Mutational analysis of a minibinder against a Clostridium PRC-barrel protein

The starting design is a 91-residue minibinder that lays a strand and a helix against a PRC-barrel domain-containing protein from Clostridium. All structures and binding effects described here are computed, not measured.

Target: MKRNKDFIGLSVFQANSKKIGIVVDILIDFYNSKITGFRMNSTNFFSKKTFVDIKDIITVKDKVIISKISEEKGIPFSELKDMDVIDKEGLMIGVVEDIVVDELDFAIKGVIISSGLFDKILRGKRVLLMDRAILGDKQVLSLEKENIYFKSLPHKMVDSHE

Starting design: DPFREALEELIQYQDGKEHNKEIELEYDGTPITLTIYYLYDSFDGNNTYIEVVPEIYVEIDEELEEYYDDIVDEIFSDALEIIFDQREANQ

Predicted structure:
């Protein structure tokens, strides 16, 4: 499993080992819960943006190897980041922090939600399952009965237990 | 991998009770003790709760937050992989 932040900054190469850019955003089809491709910072001085469709990605590891570039499709994740997330009663439960992606099939598995300073200190992160999320114009609606809560306490100088 | 083994064992508990397991790890040569708390609430909405209480033995102070955050971030990624693999296997 990868997060959107794990793709940002990866170097992108053609199959012939020519570097063509760096990943600067991912584009998604929210309705179908899929990554559509990567937006790159072009090394071409006269072209400001390039995009690779997921079908043209050969590998994604410590770098991205692609067969060709194409026209952009989908919604940039940078436009979803920090959107408010509300539950079915209209209560704000947090903001979009990141997404969880299966790098083998580029499926979006869930949305990572940050609920502010309190949750960072005490409760950590909440993961909304993707098939229980609806994208609106200005907010994400959570219909989810099932969530994954990951919590940890930060420690700077810790005695052996507790 | 002690974290993966511990969490794979803990996720077998679906009785609505909190379970825990203590493990020992090294991160860049630094010994770490983690207590993993797991709760699957099947009665009130099928929520999954994972609490990790890391104990880190370090000798320098303010740079520790980045080191600690990196450990928690890696553990979070591993935890998600295990939980999503379980959910896919149950479908």

In binder strand 3, T48, I50 and V52 form backbone hydrogen bonds with target N147, Y149 and K151. Binder helix 2 covers a hydrophobic patch that includes target V100, V127, I148 and F150. Along the rim, binder D73 forms salt bridges with target R3 and K5, and binder E88 with target K109. Each step is compared with the baseline, the best design so far.

Step 1. Y27F removes a hydroxyl from a strand 1 residue that has no stable target contact. Predicted affinity is lower. F27 is equally uninvolved, but contacts disappear elsewhere, including the salt bridge from binder E51 to target K151. Contacts at position 27 do not explain the result.

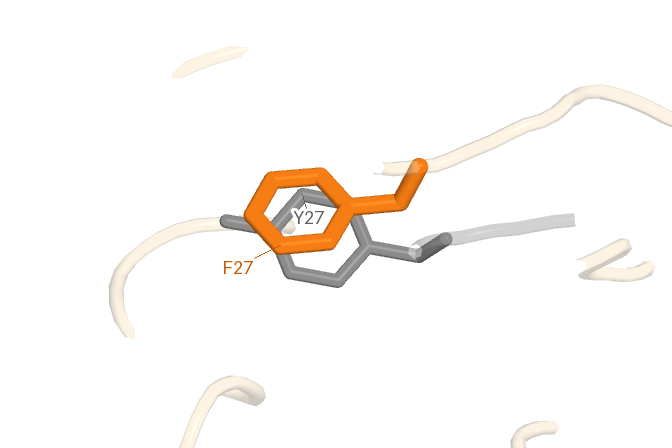
Y27F, with the old side chain gray and the new one orange; target residues, blue in close-ups, are too distant to appear here. Dashes in these pictures mark polar contacts in a single prediction; only those that persist from model to model count as bonds in the text.

Step 2. L80E replaces a helix 2 leucine that rests against target V100, V127 and I148. The mutation is predicted to be severely damaging. No reliable binding pose emerges, probably because burying a carboxylate among nonpolar side chains strips away its water without supplying a partner.

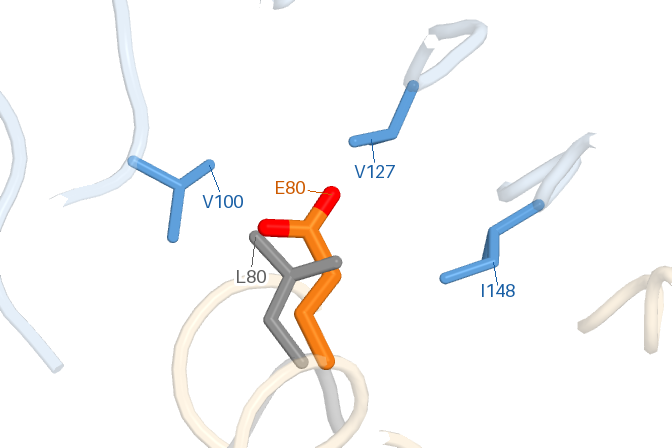
L80E, overlaid on the baseline pose, with target V100, V127 and I148.

Step 3. E51Q+Y68Q alters the strand 3 glutamate paired with target K151 and a helix 2 tyrosine that contacts target P154 and H155 and hydrogen-bonds to the L153 backbone. The predicted effect is negative. In a shifted pose, Q51 only grazes target E146, while Q68 hydrogen-bonds to target R123 and S152. These bonds apparently cannot replace the lost charge pair and ring, though neither mutation is isolated.

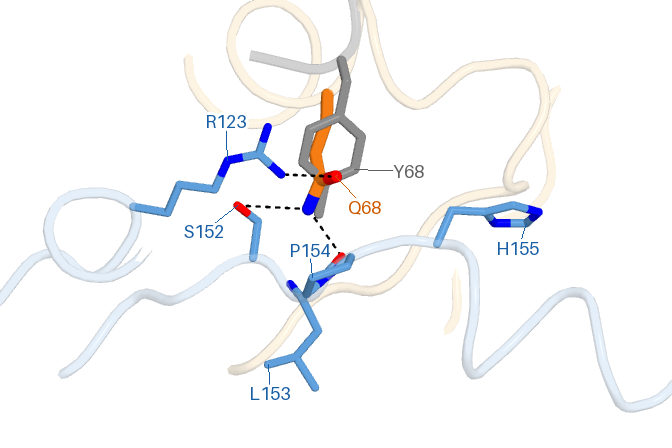
Y68Q with target R123, S152, L153, P154 and H155.

Step 4. Y68V+F76I exchanges the same tyrosine along with F76, which reaches from helix 2 to target R3, I112, K125, V127 and F150. Predicted affinity is far lower, and the binder cannot be placed with confidence. Smaller, beta-branched residues may both underfill the interface and destabilize the helix.

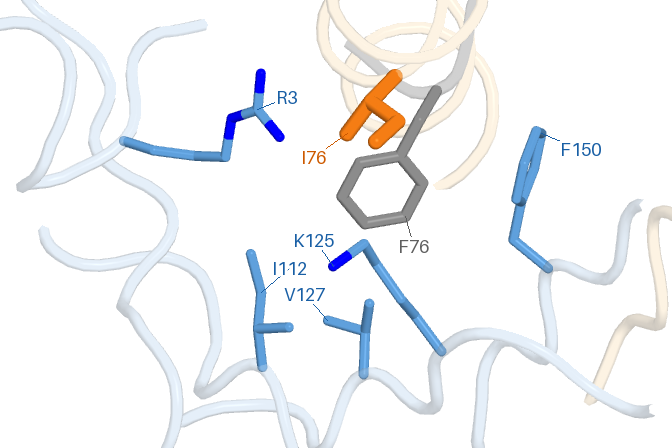
F76I, overlaid on the baseline pose, with target R3, I112, K125, V127 and F150.

Step 5. E51D+E81L shortens the partner of target K151 and makes nonpolar a helix 2 position touching target M1. The pair is predicted to impair binding. The pose is uncertain; aspartate may reach the lysine less easily, but either mutation could be responsible.

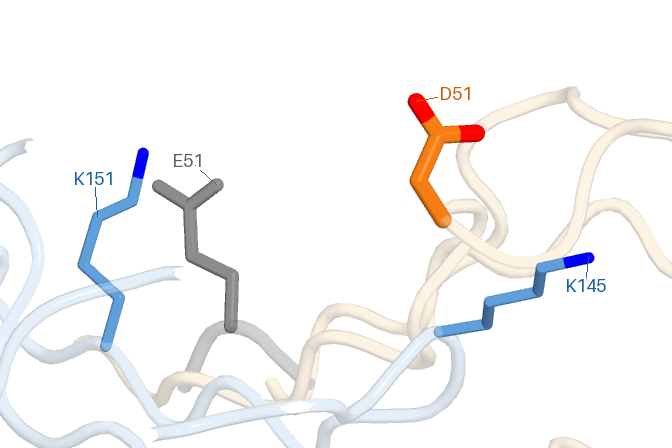
E51D, overlaid on the baseline pose, with target K145 and K151.

Step 6. D73N+I83T, both in helix 2, neutralizes the aspartate bridging target R3 and K5 and shrinks an isoleucine lying against target I148. The predicted effect is strongly negative, with no dependable pose. Loss of charge and loss of hydrophobic cover are both plausible causes.

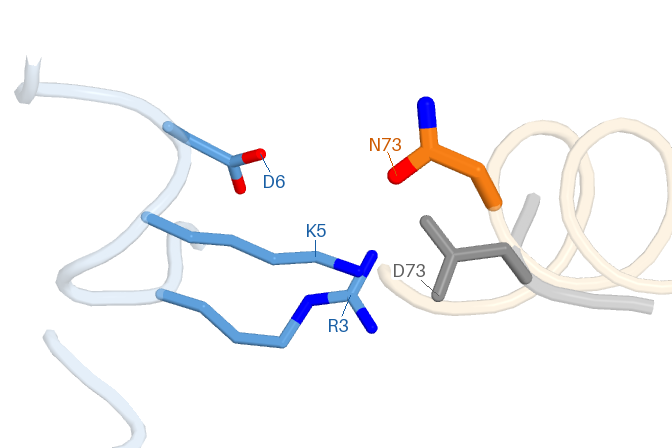
D73N, overlaid on the baseline pose, with target R3, K5 and D6.

Step 7. V58L+F76E enlarges a loop residue without lasting target contact and puts an acid in place of the ring at the hydrophobic patch. The combination is predicted to be damaging. L58 brushes target V158 and D159. E76 forms salt bridges with target R3 and K125 and still meets F150, but loses I112 and V127. The basic rim may partly compensate for the missing ring.

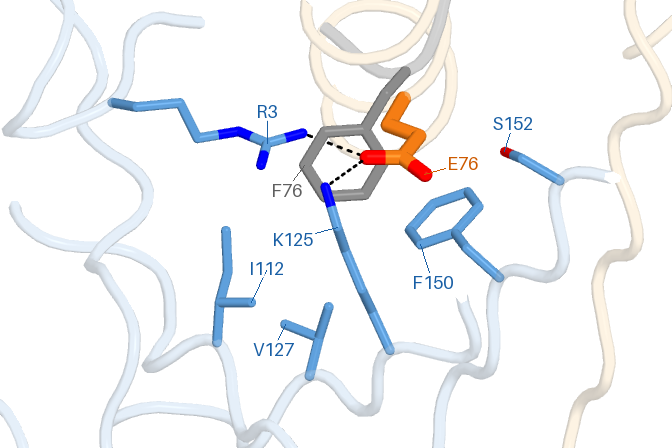
F76E with target R3, I112, K125, V127, F150 and S152.

Step 8. A79M+E81D lengthens a helix 2 alanine facing target F150 and shortens the glutamate beside target M1. The pair is predicted to improve binding greatly and enters the baseline. M79 contacts both target I148 and F150, D81 hydrogen-bonds to the target M1 backbone, and binder I56 and Y57 engage target V158. Methionine plausibly fills space that alanine leaves empty, although its contribution cannot be separated from that of D81.

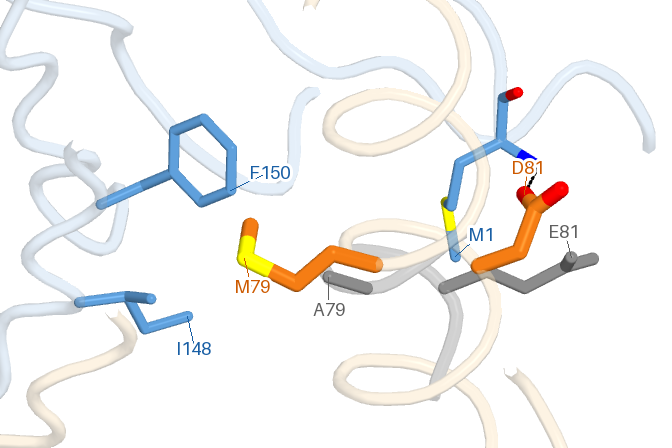
A79M+E81D with target M1, I148 and F150.

Step 9. D73E extends the acid paired with target R3 and K5 by a methylene group. Predicted affinity is lower. E73 keeps both salt bridges and adds another to target K125, so the contacts do not account for the decline.

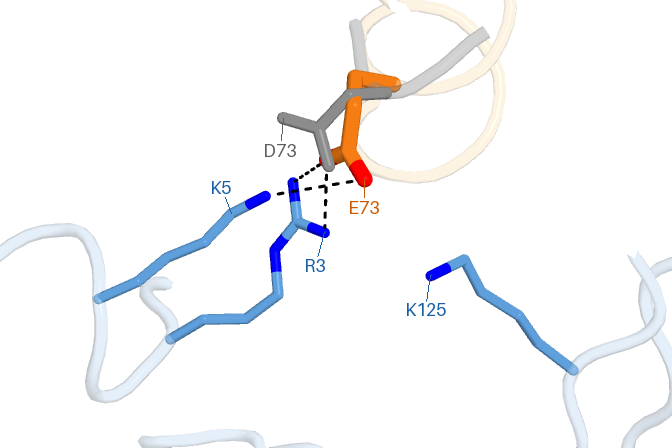
D73E with target R3, K5 and K125.

Step 10. S77D places a charge at a helix 2 position that, in the current baseline, only skims target R3. It is predicted to impair binding severely. D77 forms a salt bridge with R3 but also lies near target D6, and binder L80 loses contact with R3. Repulsion between the acids may outweigh the new attraction.

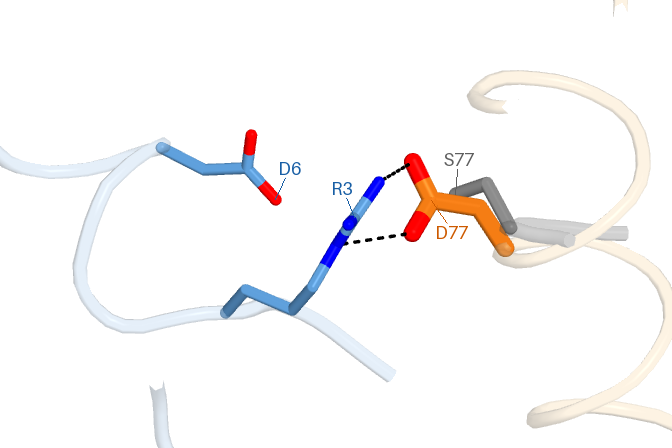
S77D with target R3 and D6.

Step 11. I56A trims a loop residue whose backbone pairs with that of target V158. The mutation is predicted to be advantageous and is carried forward. A56 makes only marginal contact with target K156. Elsewhere, binder G45 and N47 gain hydrogen bonds to the target E146 backbone and binder P54 meets target H155, while binder L64 and Y68 lose contacts. A smaller side chain may let both ends of strand 3 settle against the target.

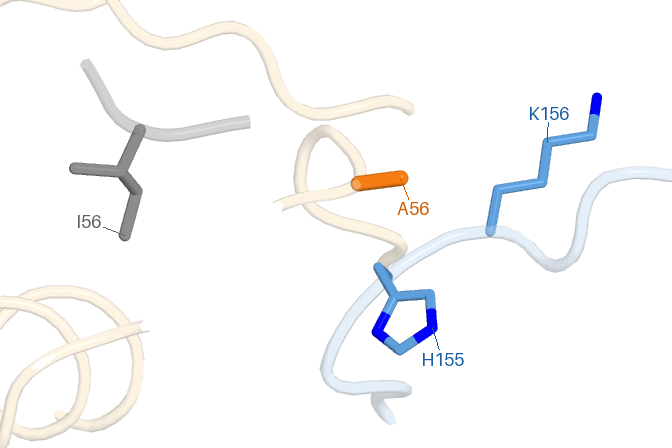
I56A, with the previous binder overlaid on the variant's pose, near target H155 and K156.

Step 12. I60L changes the branching of a loop residue with no persistent target contact. The predicted effect is negative. L60 reaches target H155, but binder G45 and N47 lose their bonds to the target backbone as binder N46 gains others. The new loop contact may pull the strand into a less favorable pairing.

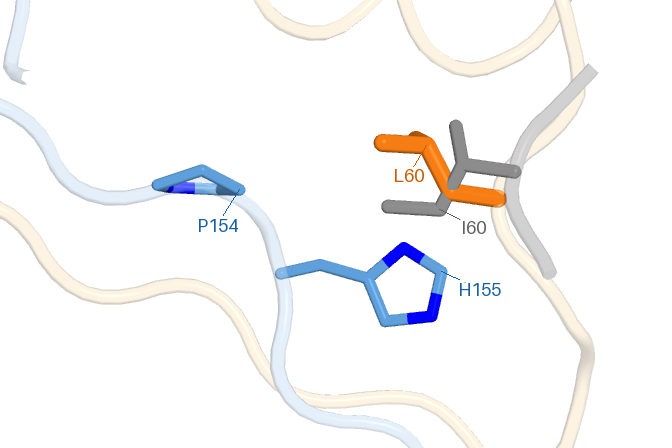
I60L with target P154 and H155.

Step 13. E65L+F76L replaces a helix 2 glutamate lightly touching target R123 and the phenylalanine on the hydrophobic patch. Predicted affinity is much lower. L65 grazes target P154, and L76 retains target R3, K125 and F150 but, like E76, misses I112 and V127. This again suggests that the ring's reach matters, although position 76 is not changed alone.

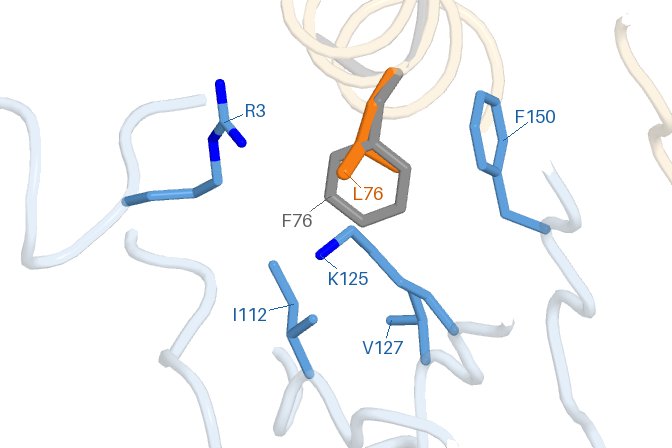
F76L with target R3, I112, K125, V127 and F150.

Step 14. P54V replaces the proline at the end of strand 3, which sits against target P154 and H155. The mutation is predicted to be highly damaging. The strand slips: binder V54 now pairs with the backbone of target Y149, and binder I50 with target K145 and N147. Proline has no backbone NH to donate, so it probably discourages this alternative register.

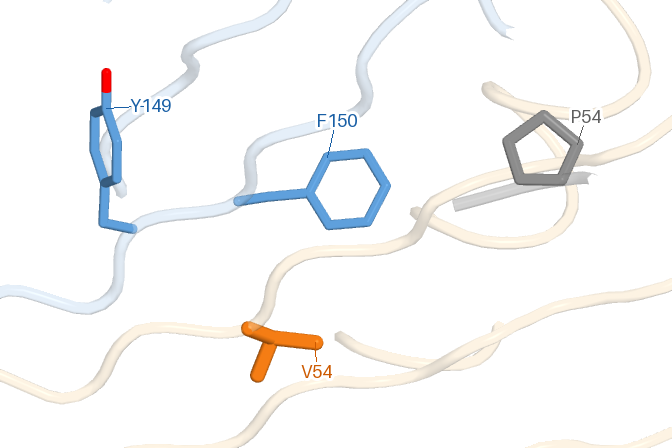
P54V, with the baseline overlaid on the variant's pose, near target Y149 and F150.

Step 15. T48S+P54V combines that proline substitution with removal of a methyl group from strand 3 residue T48, which pairs with target N147 and Y149 and touches I148. The predicted effect is strongly negative. The pose again slides, leaving S48 in faint contact with target K145 and V54 bonded to the backbone of target Y149 and K151. Given step 14, losing the proline is probably sufficient to explain this.

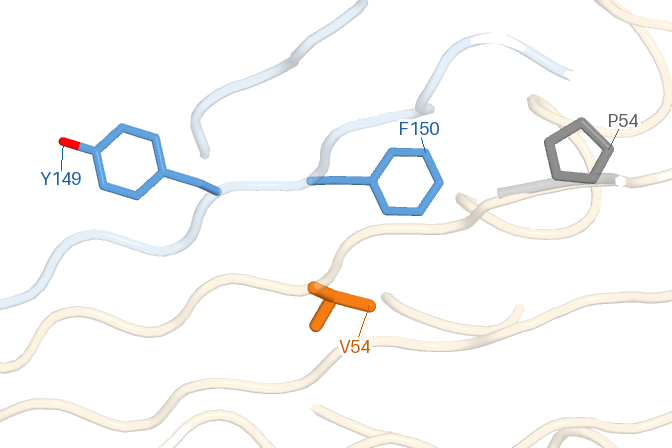
P54V in the double mutant, with the baseline overlaid on its pose, near target Y149 and F150.

The best design overall is A79M+E81D+I56A. Its interface is modelled with confidence, and its predicted affinity is far higher than that of the starting design.

Final design: DPFREALEELIQYQDGKEHNKEIELEYDGTPITLTIYYLYDSFDGNNTYIEVVPEAYVEIDEELEEYYDDIVDEIFSDMLDIIFDQREANQ

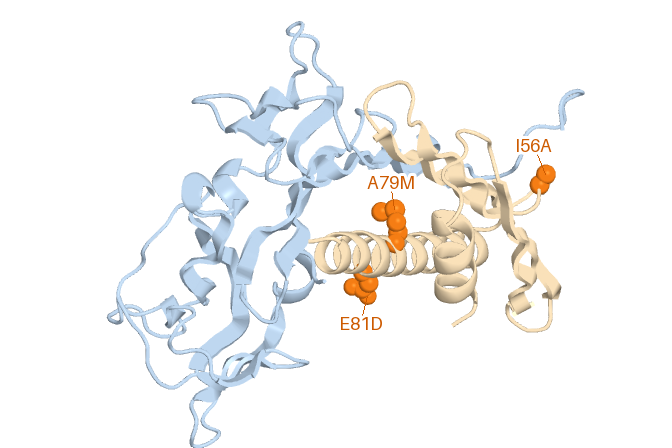
The final complex, with the target pale blue, the binder pale orange and the side chains changed by I56A, A79M and E81D as orange spheres.

Against this target, the predictions favor a binder strand whose backbone pairs with the target from E146 to L153, with glutamate at binder position 51 facing target K151 and proline at binder position 54 apparently holding the register. They also favor a helix that covers the hydrophobic patch with large nonpolar side chains: binder F76, M79, L80, I83 and F84. At the edges of the binder's interface, they prefer aspartate at 73, serine over aspartate at 77 and a small residue at 56, with aspartate at 81 supported only alongside M79. They argue against putting charge into the patch, shrinking the aromatic residues, placing an acid near target D6 or removing the proline. An added salt bridge is not by itself a sign of higher predicted affinity.